A nanobody against a putative ankyrin-like protein

A tyrosine, with its broad ring and polar tip, stands on a helix at the site considered here on a putative ankyrin-like protein. The site also holds phenylalanines, isoleucines and arginines.

The target sequence: MTDGLSNEVIAGTFDLARQGRLGPLGEMLDAGVPVDVRNPRGDTLLIIAAYAEQTDVVADLIARGADKDAVNANGQTAVSCAVFRRNEPLLRMLLAAGADQDAGAHTAREVADQFQLTEMRAVLDSY

The starting nanobody: QVQLVESGGGLVQPGRSLRLSCAASGYTGTIDYMAWYRQAPGKQRELVASILRGGGTNYADSVKGRFTISRDNGKNTVYLQMNSLKPEDTAVYYCNVNFIEYWGQGTQVTVSS

Predicted starting complex, target first:
Amino acid sequence: MTDGLSNEVIAGTFDLARQGRLGPLGEMLDAGVPVDVRNPRGDTLLIIAAYAEQTDVVADLIARGADKDAVNANGQTAVSCAVFRRNEPLLRMLLAAGADQDAGAHTAREVADQFQLTEMRAVLDSY
Amino acid sequence: QVQLVESGGGLVQPGRSLRLSCAASGYTGTIDYMAWYRQAPGKQRELVASILRGGGTNYADSVKGRFTISRDNGKNTVYLQMNSLKPEDTAVYYCNVNFIEYWGQGTQVTVSS
């Protein structure tokens, strides 16, 4: 439950995910911060970690049952973040874990096409 | 602290033009991606146009040929030239920097006779 969690605790948890602070992040999750907690923009920890290219944090969040298909308030997903960052290993990790590349209003395929990311598009097409 | 300052919104008649601008101040890194999104009442926020540091652009189908996004890298400013405005373009327009990182407070565009 997120009842009683302060905005500062939530913001700090997102900072840990962005910074790749796997140990302290794990402590926050073990202490009861929900794995799918959302910031004011609707991002989850998974989305922030994917954008920040913190591959170890992404792997840990997936292992903890994070919603791989979460969509923020702007229609963006962890998969679309991986494509935006041109991070093929991260993209493959998310897709192999079963993330839905068609989730969100600003889809991963649209991002790949916009930036003419032929290799990223090929990865998306192979799943 | 990063601040996005939007301007240029307003009330206009159909067929007229507006130019939105958004200046990013306080940013210390490279701004790779700048975009305009919009949200009409009761709808999800949608991408209108985006532009990369190198100049590559993308547009929603509903605005192609009417809207033009541009950027001034020296001023960290993104613009949206909106021509041939239609009532359907009525929305709050939001400036976005670096995909998910920073968002403006929004500026209202109302197209009404």
């Amino acid at each position: 439950m997120t009842d009683g969690l302060s905005n500062e605790v939530i913001a700090g948890t997102f900072d840990l995910a962005r910074q790749g602070r796997l140990g302290p992040l794990g402590e926050m999750l073990d202490a009861g911060v929900p794995v799918d907690v959302r910031n004011p923009r609707g991002d989850t920890l998974l989305i922030i970690a994917a954008y920040a290219e913190q591959t170890d944090v992404v792997a840990d969040l997936i292992a903890r049952g994070a919603d791989k298909d979460a969509v923020n308030a702007n229609g963006q997903t962890a998969v679309s973040c991986a494509v935006f960052r041109r991070n093929e290993p991260l993209l493959r990790m998310l897709l192999a874990a079963g993330a839905d590349q068609d989730a969100g209003a600003h889809t991963a395929r649209e991002v790949a096409d916009q930036f003419q990311l032929t290799e990223m598009r090929a990865v998306l097409d192979s799943y | 602290q990063v601040q996005l300052v939007e301007s240029g919104g307003g009330l206009v008649q159909p067929g007229r033009s507006l130019r939105l601008s958004c200046a990013a101040s306080g940013y210390t890194g490279t701004i790779d991606y700048m975009a305009w999104y919009r949200q009409a009442p009761g709808k999800q926020r949608e991408l209108v146009a985006s532009i990369l540091r190198g100049g590559g652009t993308n547009y929603a189908d509903s605005v192609k040929g009417r809207f033009t996004i541009s950027r001034d890298n020296g001023k960290n400013t993104v613009y949206l030239q909106m021509n041939s405005l239609k009532p359907e373009d009525t929305a709050v327009y939001y400036c976005n920097v670096n995909f998910i990182e920073y968002w403006g407070q929004g500026t209202q565009v109302t197209v009404s006779s």

Residues are numbered sequentially along each chain, without an antibody numbering scheme. All structures and binding effects were computed, and none was measured. The starting design could not be placed reliably on the target, so its residues had no assignable contacts.

Round 1. Ser50→Thr + Asn58→Tyr + Ile100→Thr altered the binder's CDR2 and CDR3 loops. The variant was predicted to lose affinity relative to the start. It too lacked a reliable placement, leaving no contacts to explain the loss.

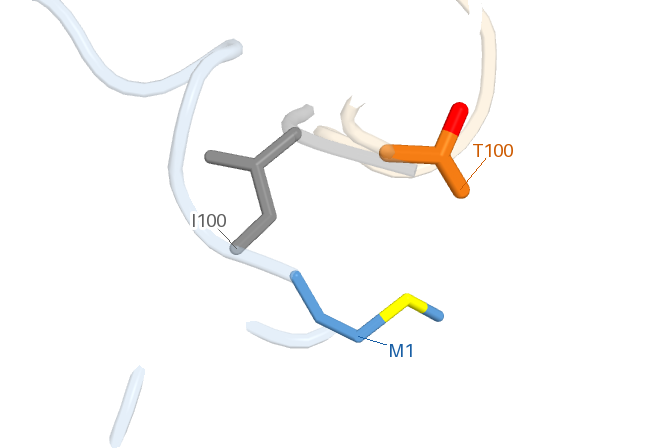
Ile100→Thr is shown with target Met1 and the old binder laid onto the new pose, with the old side chain gray, the new one orange and target residues blue, as in all close-ups. Dashes in these pictures mark polar contacts in a single prediction; some don't hold up in repeat predictions, and the text doesn't count them.

Round 2. Phe99→Leu exchanged an aromatic ring in CDR3 for a smaller aliphatic side chain. Carrying it, the binder was predicted to bind worse than the start. Its position remained uncertain, though the lost ring may have mattered.

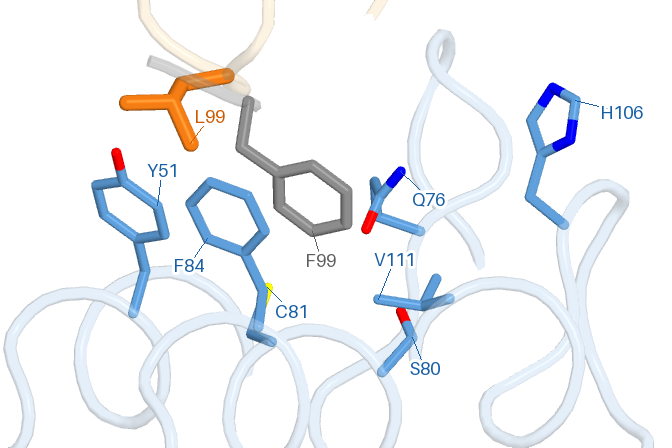
Phe99→Leu is shown with target residues including Tyr51, Gln76 and Phe84.

Round 3. Tyr33→Met + Phe99→Met + Glu101→Ile removed a ring from CDR1, and a ring and a charge from CDR3. Computed affinity was lower than the start's. No dependable pose emerged, and no edit could be singled out.

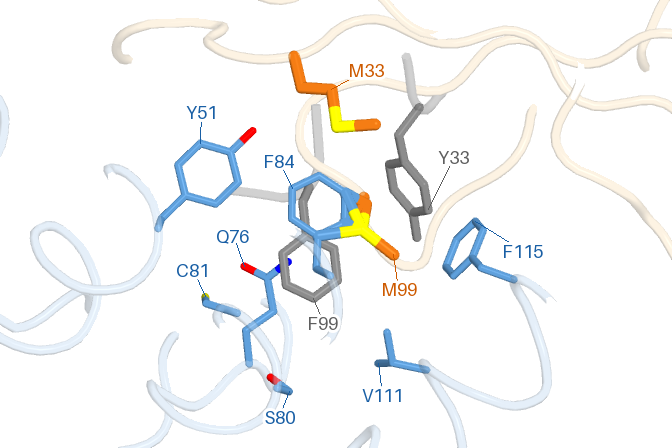
Phe99→Met and Tyr33→Met are shown with target residues including Tyr51, Phe84 and Phe115.

Round 4. Ser50→Thr + Thr57→Leu + Ile100→Val added bulk to CDR2 and trimmed CDR3. The predicted result was a loss relative to the start, again without trustworthy contacts to interpret.

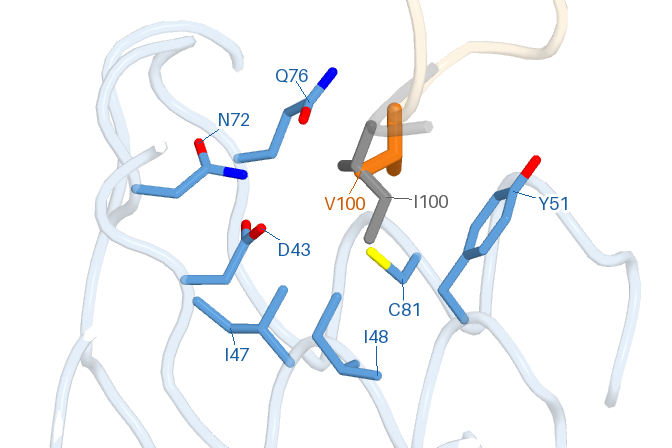
Ile100→Val is shown with target residues including Ile47, Ile48 and Tyr51.

Round 5. Tyr33→Ser + Leu52→Trp + Asn58→Gln took a ring from CDR1 and put one into CDR2. The variant roughly kept its predicted affinity but still had no settled position. The start remained the best design so far.

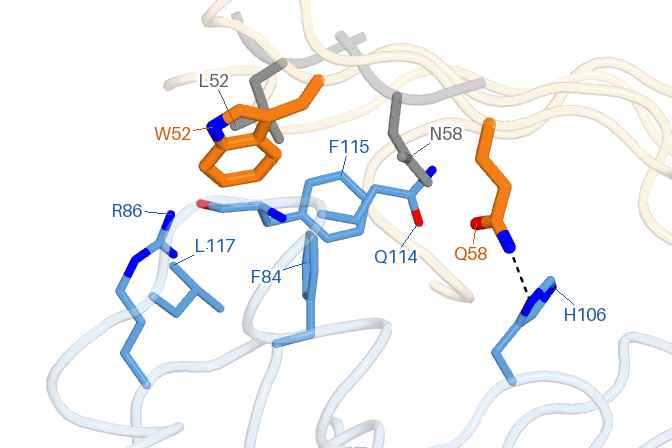
Asn58→Gln and Leu52→Trp are shown with target residues including Phe84, Gln114 and Phe115.

Round 6. Asn98→Trp + Ile100→Tyr + Glu101→Leu loaded CDR3 with large side chains and removed its charge. With these edits, the binder was expected to bind worse than the start. Added hydrophobic bulk had not produced a defined interface.

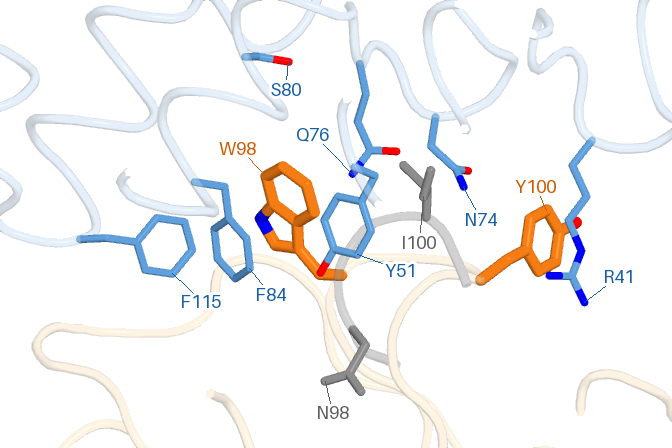
Ile100→Tyr and Asn98→Trp are shown with target residues including Arg41, Tyr51 and Phe84.

Round 7. Asn98→Gly + Phe99→Trp + Ile100→Leu changed consecutive CDR3 residues. Predicted affinity was far higher, and all three edits were carried forward in the new best design so far. The binder now had a defined pose, with the backbone of Gly98 hydrogen-bonded to target Tyr51. Trp99 lay against target Gln76, Ser80, Cys81, Phe84 and Val111, and formed a backbone hydrogen bond with Gln76. Leu100 met target Ile47, Tyr51, Gln76 and Cys81. Glycine's flexibility may have let its hydrophobic neighbors settle in, but the gain belonged to the edits as a set.

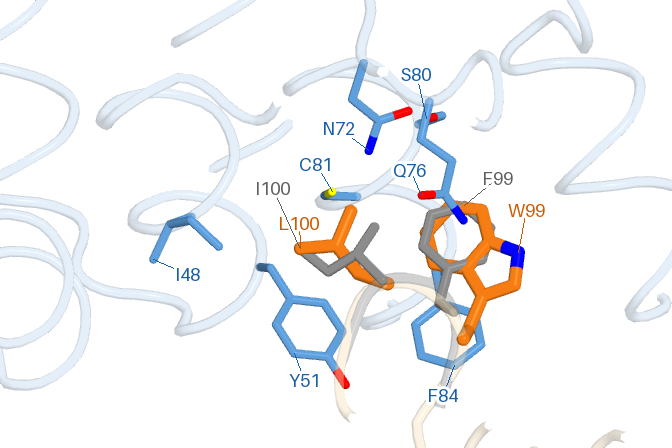
Phe99→Trp and Ile100→Leu are shown with target residues including Tyr51, Gln76, Cys81 and Phe84.

Round 8. Gly98→Gln + Leu100→Ile + Glu101→Asp changed residues that all touched target Tyr51, with Glu101 also forming a salt bridge to target Arg18. The prediction was a large loss relative to the best design so far, and the pose became uncertain. A stiffer backbone, a shifted branch point or an acid with shorter reach could each have contributed.

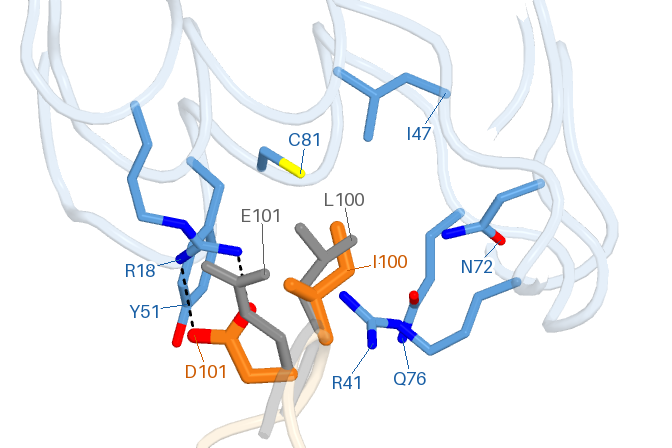
Leu100→Ile and Glu101→Asp are shown with target residues including Arg18, Ile47 and Tyr51.

Round 9. Leu52→Phe replaced a CDR2 residue that rested on target Phe115. The variant gained predicted affinity and became the best design so far. Phe52 reached both Phe84 and Phe115 of the target, suggesting that a ring spanned this aromatic patch better than leucine. Elsewhere, the binder's framework Leu47 gained contact with target Gln114, Trp99 with Tyr51, and Glu101 with Arg41, so a small resettling of the interface may also have helped.

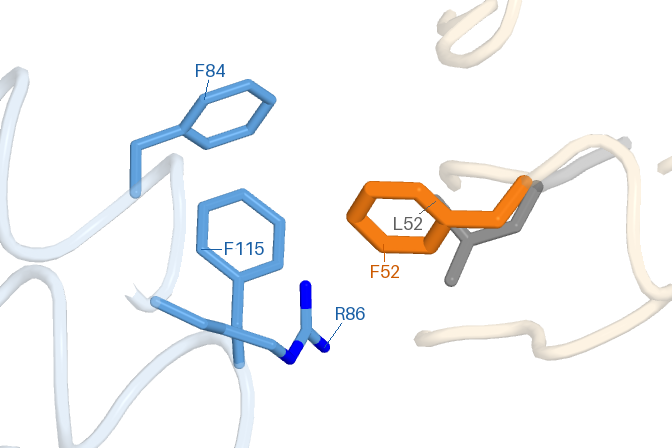
Leu52→Phe is shown with target Phe84, Arg86 and Phe115, with the old binder laid onto the new pose.

Round 10. Trp99→Leu replaced the ring system that touched target Tyr51, Gln76, Ser80, Cys81, Phe84, Val111 and Phe115. Carrying this edit, the binder was predicted to bind far worse than the best design so far. It could no longer be placed reliably, probably because leucine was too small to cover that surface.

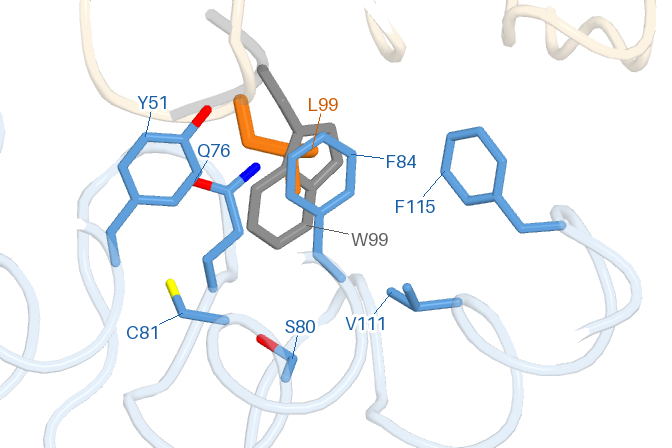
Trp99→Leu is shown with target residues including Tyr51, Cys81, Phe84 and Val111.

Round 11. Leu100→Ser put a small polar residue where leucine had met target Ile47, Tyr51, Gln76 and Cys81. Computed affinity was far lower, and the pose was lost. Serine presumably left this largely nonpolar patch unfilled.

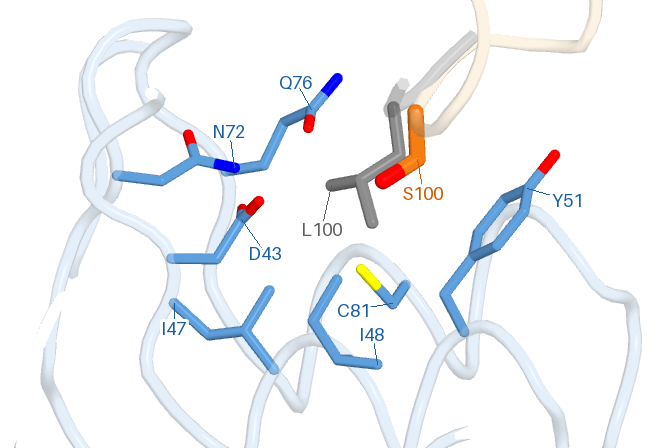
Leu100→Ser is shown with target residues including Ile47, Tyr51 and Cys81.

Round 12. Leu100→Pro changed the same residue, beside target Ile47 and Tyr51. The modelled result was a large loss relative to the best design so far, with no dependable placement. Proline is nonpolar, but it lacks leucine's reach and may have distorted the loop.

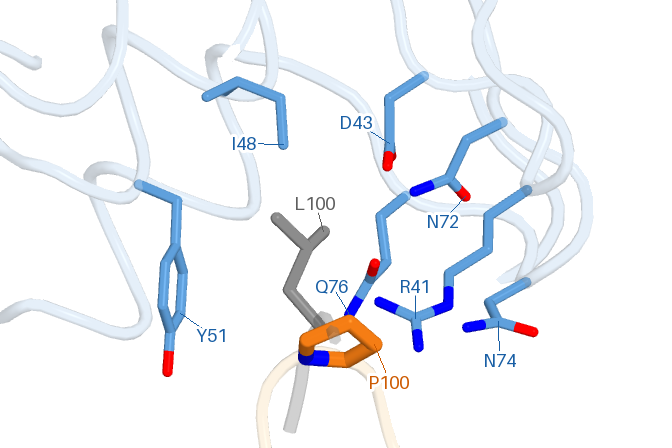
Leu100→Pro is shown with target residues including Ile48, Tyr51 and Gln76.

Round 13. Tyr33→Gly removed the CDR1 ring that lay against target Phe84 and Phe115. The variant lost much of its predicted affinity, along with its defined pose. Phe52 apparently could not hold the aromatic patch alone, although glycine may also have loosened CDR1. Removing this ring amid other edits in round 5 had made little difference, but that design had no established interface to lose.

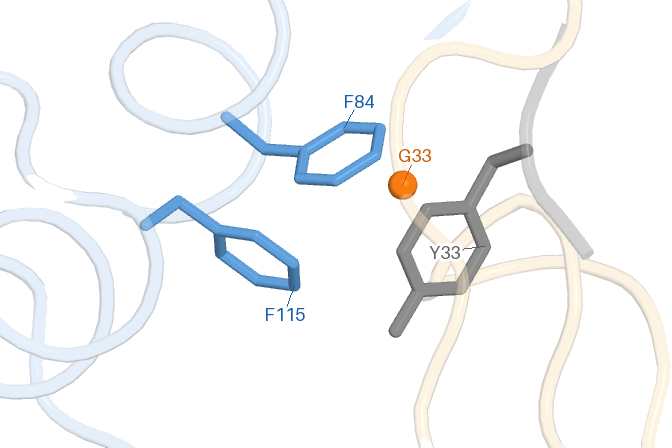
Tyr33→Gly is shown with target Phe84 and Phe115.

Round 14. Trp99→Ser changed the residue with the broadest contacts, reaching from target Tyr51 to Phe115. With serine there, the binder was expected to bind far worse than the best design so far, and its position was unresolved. As with leucine, too little side chain probably remained to anchor CDR3.

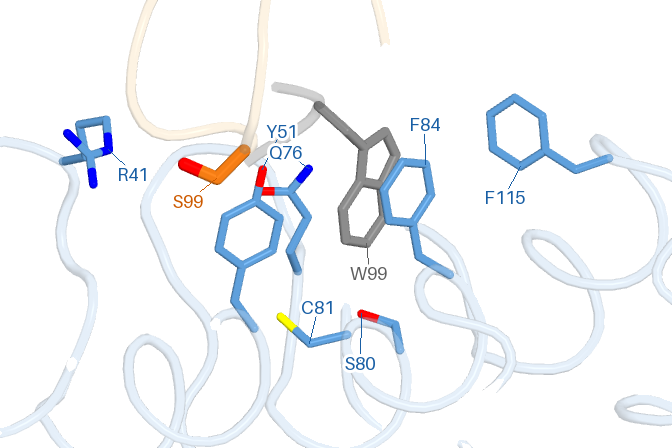
Trp99→Ser is shown with target residues including Tyr51, Gln76 and Phe84, with the variant laid onto the earlier design's pose.

Round 15. Phe52→Leu + Gly98→Thr + Leu100→Met altered the binder's contacts with target Phe84 and Phe115, with Tyr51, and with the patch around Ile47. Predicted affinity was far lower, with no reliable pose. Restoring Leu52 undid the edit of round 9, but leucine there had been compatible with a pose, so the CDR3 edits likely contributed.

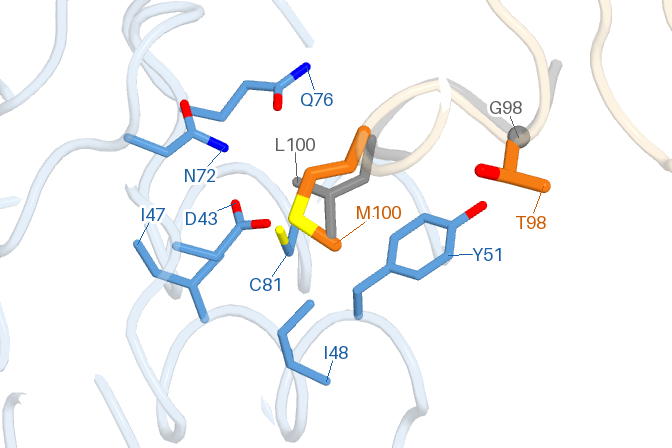
Leu100→Met and Gly98→Thr are shown with target residues including Ile47, Tyr51 and Gln76.

Round 16. Glu101→Gln neutralized the residue that formed a salt bridge with target Arg18, made a backbone hydrogen bond with Arg41, and touched Arg41 and Tyr51. The computed result was a large loss relative to the best design so far, and the placement became doubtful. Glutamine has nearly the same shape as glutamate, so the negative charge was probably what mattered beside these arginines.

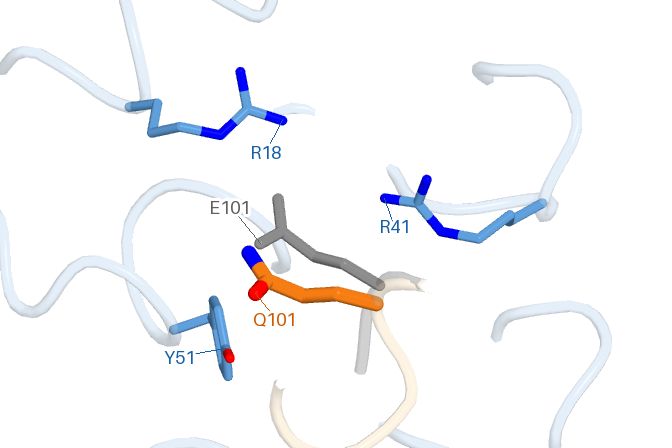
Glu101→Gln is shown with target Arg18, Arg41 and Tyr51, with the variant laid onto the earlier design's pose.

Round 17. Ser50→Arg put a long, charged side chain into CDR2 where serine had only grazed target Phe115. The variant was predicted to lose a great deal of affinity. Arg50 did hydrogen-bond to the backbone of target Gln114 and rest on Phe115, but binder Leu47 lost contact with Gln114 and Phe52 with Phe84. Its bulk seemingly displaced neighboring contacts worth more than those it added.

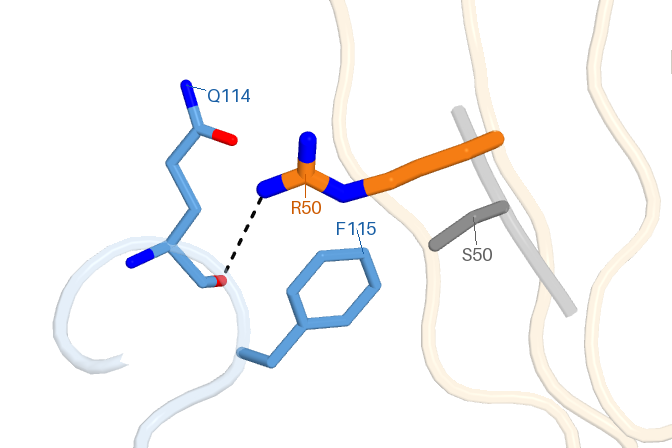
Ser50→Arg is shown with target Gln114 and Phe115.

Round 18. Phe52→Ile + Trp99→Ile + Leu100→Tyr replaced two rings that touched target Phe84 and Phe115, and the leucine beside target Ile47. Carrying these edits, the binder was predicted to bind far worse than the best design so far. No credible pose remained. Losing tryptophan may have been enough, judging by rounds 10 and 14, but the effects were not separated.

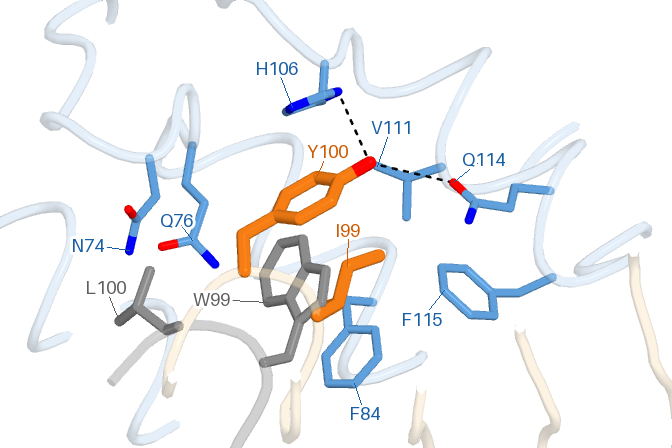
Trp99→Ile and Leu100→Tyr are shown with target residues including Gln76, Phe84 and Phe115.

Round 19. Leu100→Met put an unbranched side chain of similar size where leucine touched target Ile47, Tyr51, Gln76 and Cys81. Modelled affinity was far lower. Met100 kept Ile47 and Tyr51 and made a backbone hydrogen bond with target Arg41, but it no longer met Gln76 or Cys81. Binder Asn58 gained contact with target Phe115, while Glu101 lost its salt bridge to Arg18 and its packing against Arg41. Leucine's shape thus seemed to seat the loop in a way that hydrophobicity alone could not.

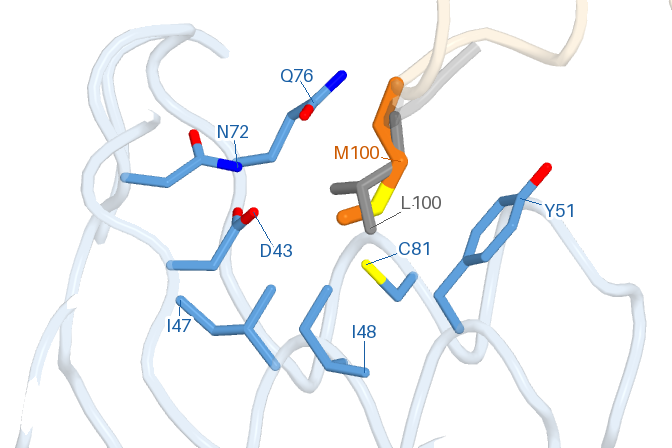
Leu100→Met is shown with target residues including Ile47, Tyr51, Gln76 and Cys81.

The best design overall came from round 9 and carried Leu52→Phe + Asn98→Gly + Phe99→Trp + Ile100→Leu. It was predicted to bind far better than the start, with moderate confidence in its modelled interface.

The final sequence: QVQLVESGGGLVQPGRSLRLSCAASGYTGTIDYMAWYRQAPGKQRELVASIFRGGGTNYADSVKGRFTISRDNGKNTVYLQMNSLKPEDTAVYYCNVGWLEYWGQGTQVTVSS

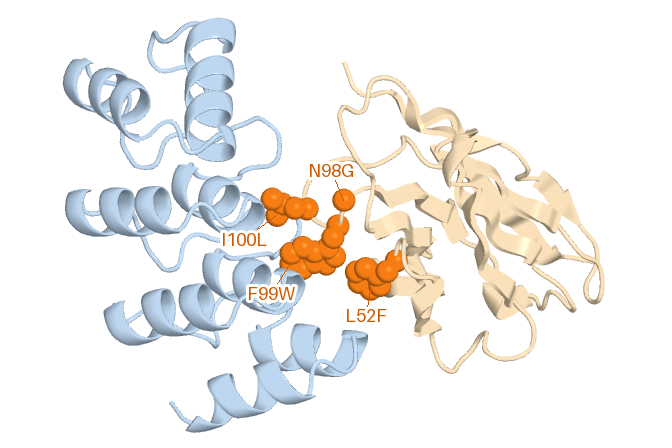
The final complex is shown with the target pale blue, the binder pale orange and the side chains that differ from the start as orange spheres.

For this target, the predictions favor an interface built around the binder's CDR3: tryptophan at 99 to cover the surface from target Tyr51 to Phe115, leucine at 100 against Ile47 and Cys81, and glutamate at 101 to pair with Arg18. Glycine at 98, hydrogen-bonded to target Tyr51, belongs to this arrangement, although it was never tested alone. Target Phe84 and Phe115 appear best met by the binder's aromatic Tyr33 and Phe52, with framework Leu47 alongside and a small residue at 50. The predictions argue against shrinking the side chains at binder positions 33 and 99, reshaping Leu100, neutralizing Glu101, or crowding position 50 with arginine.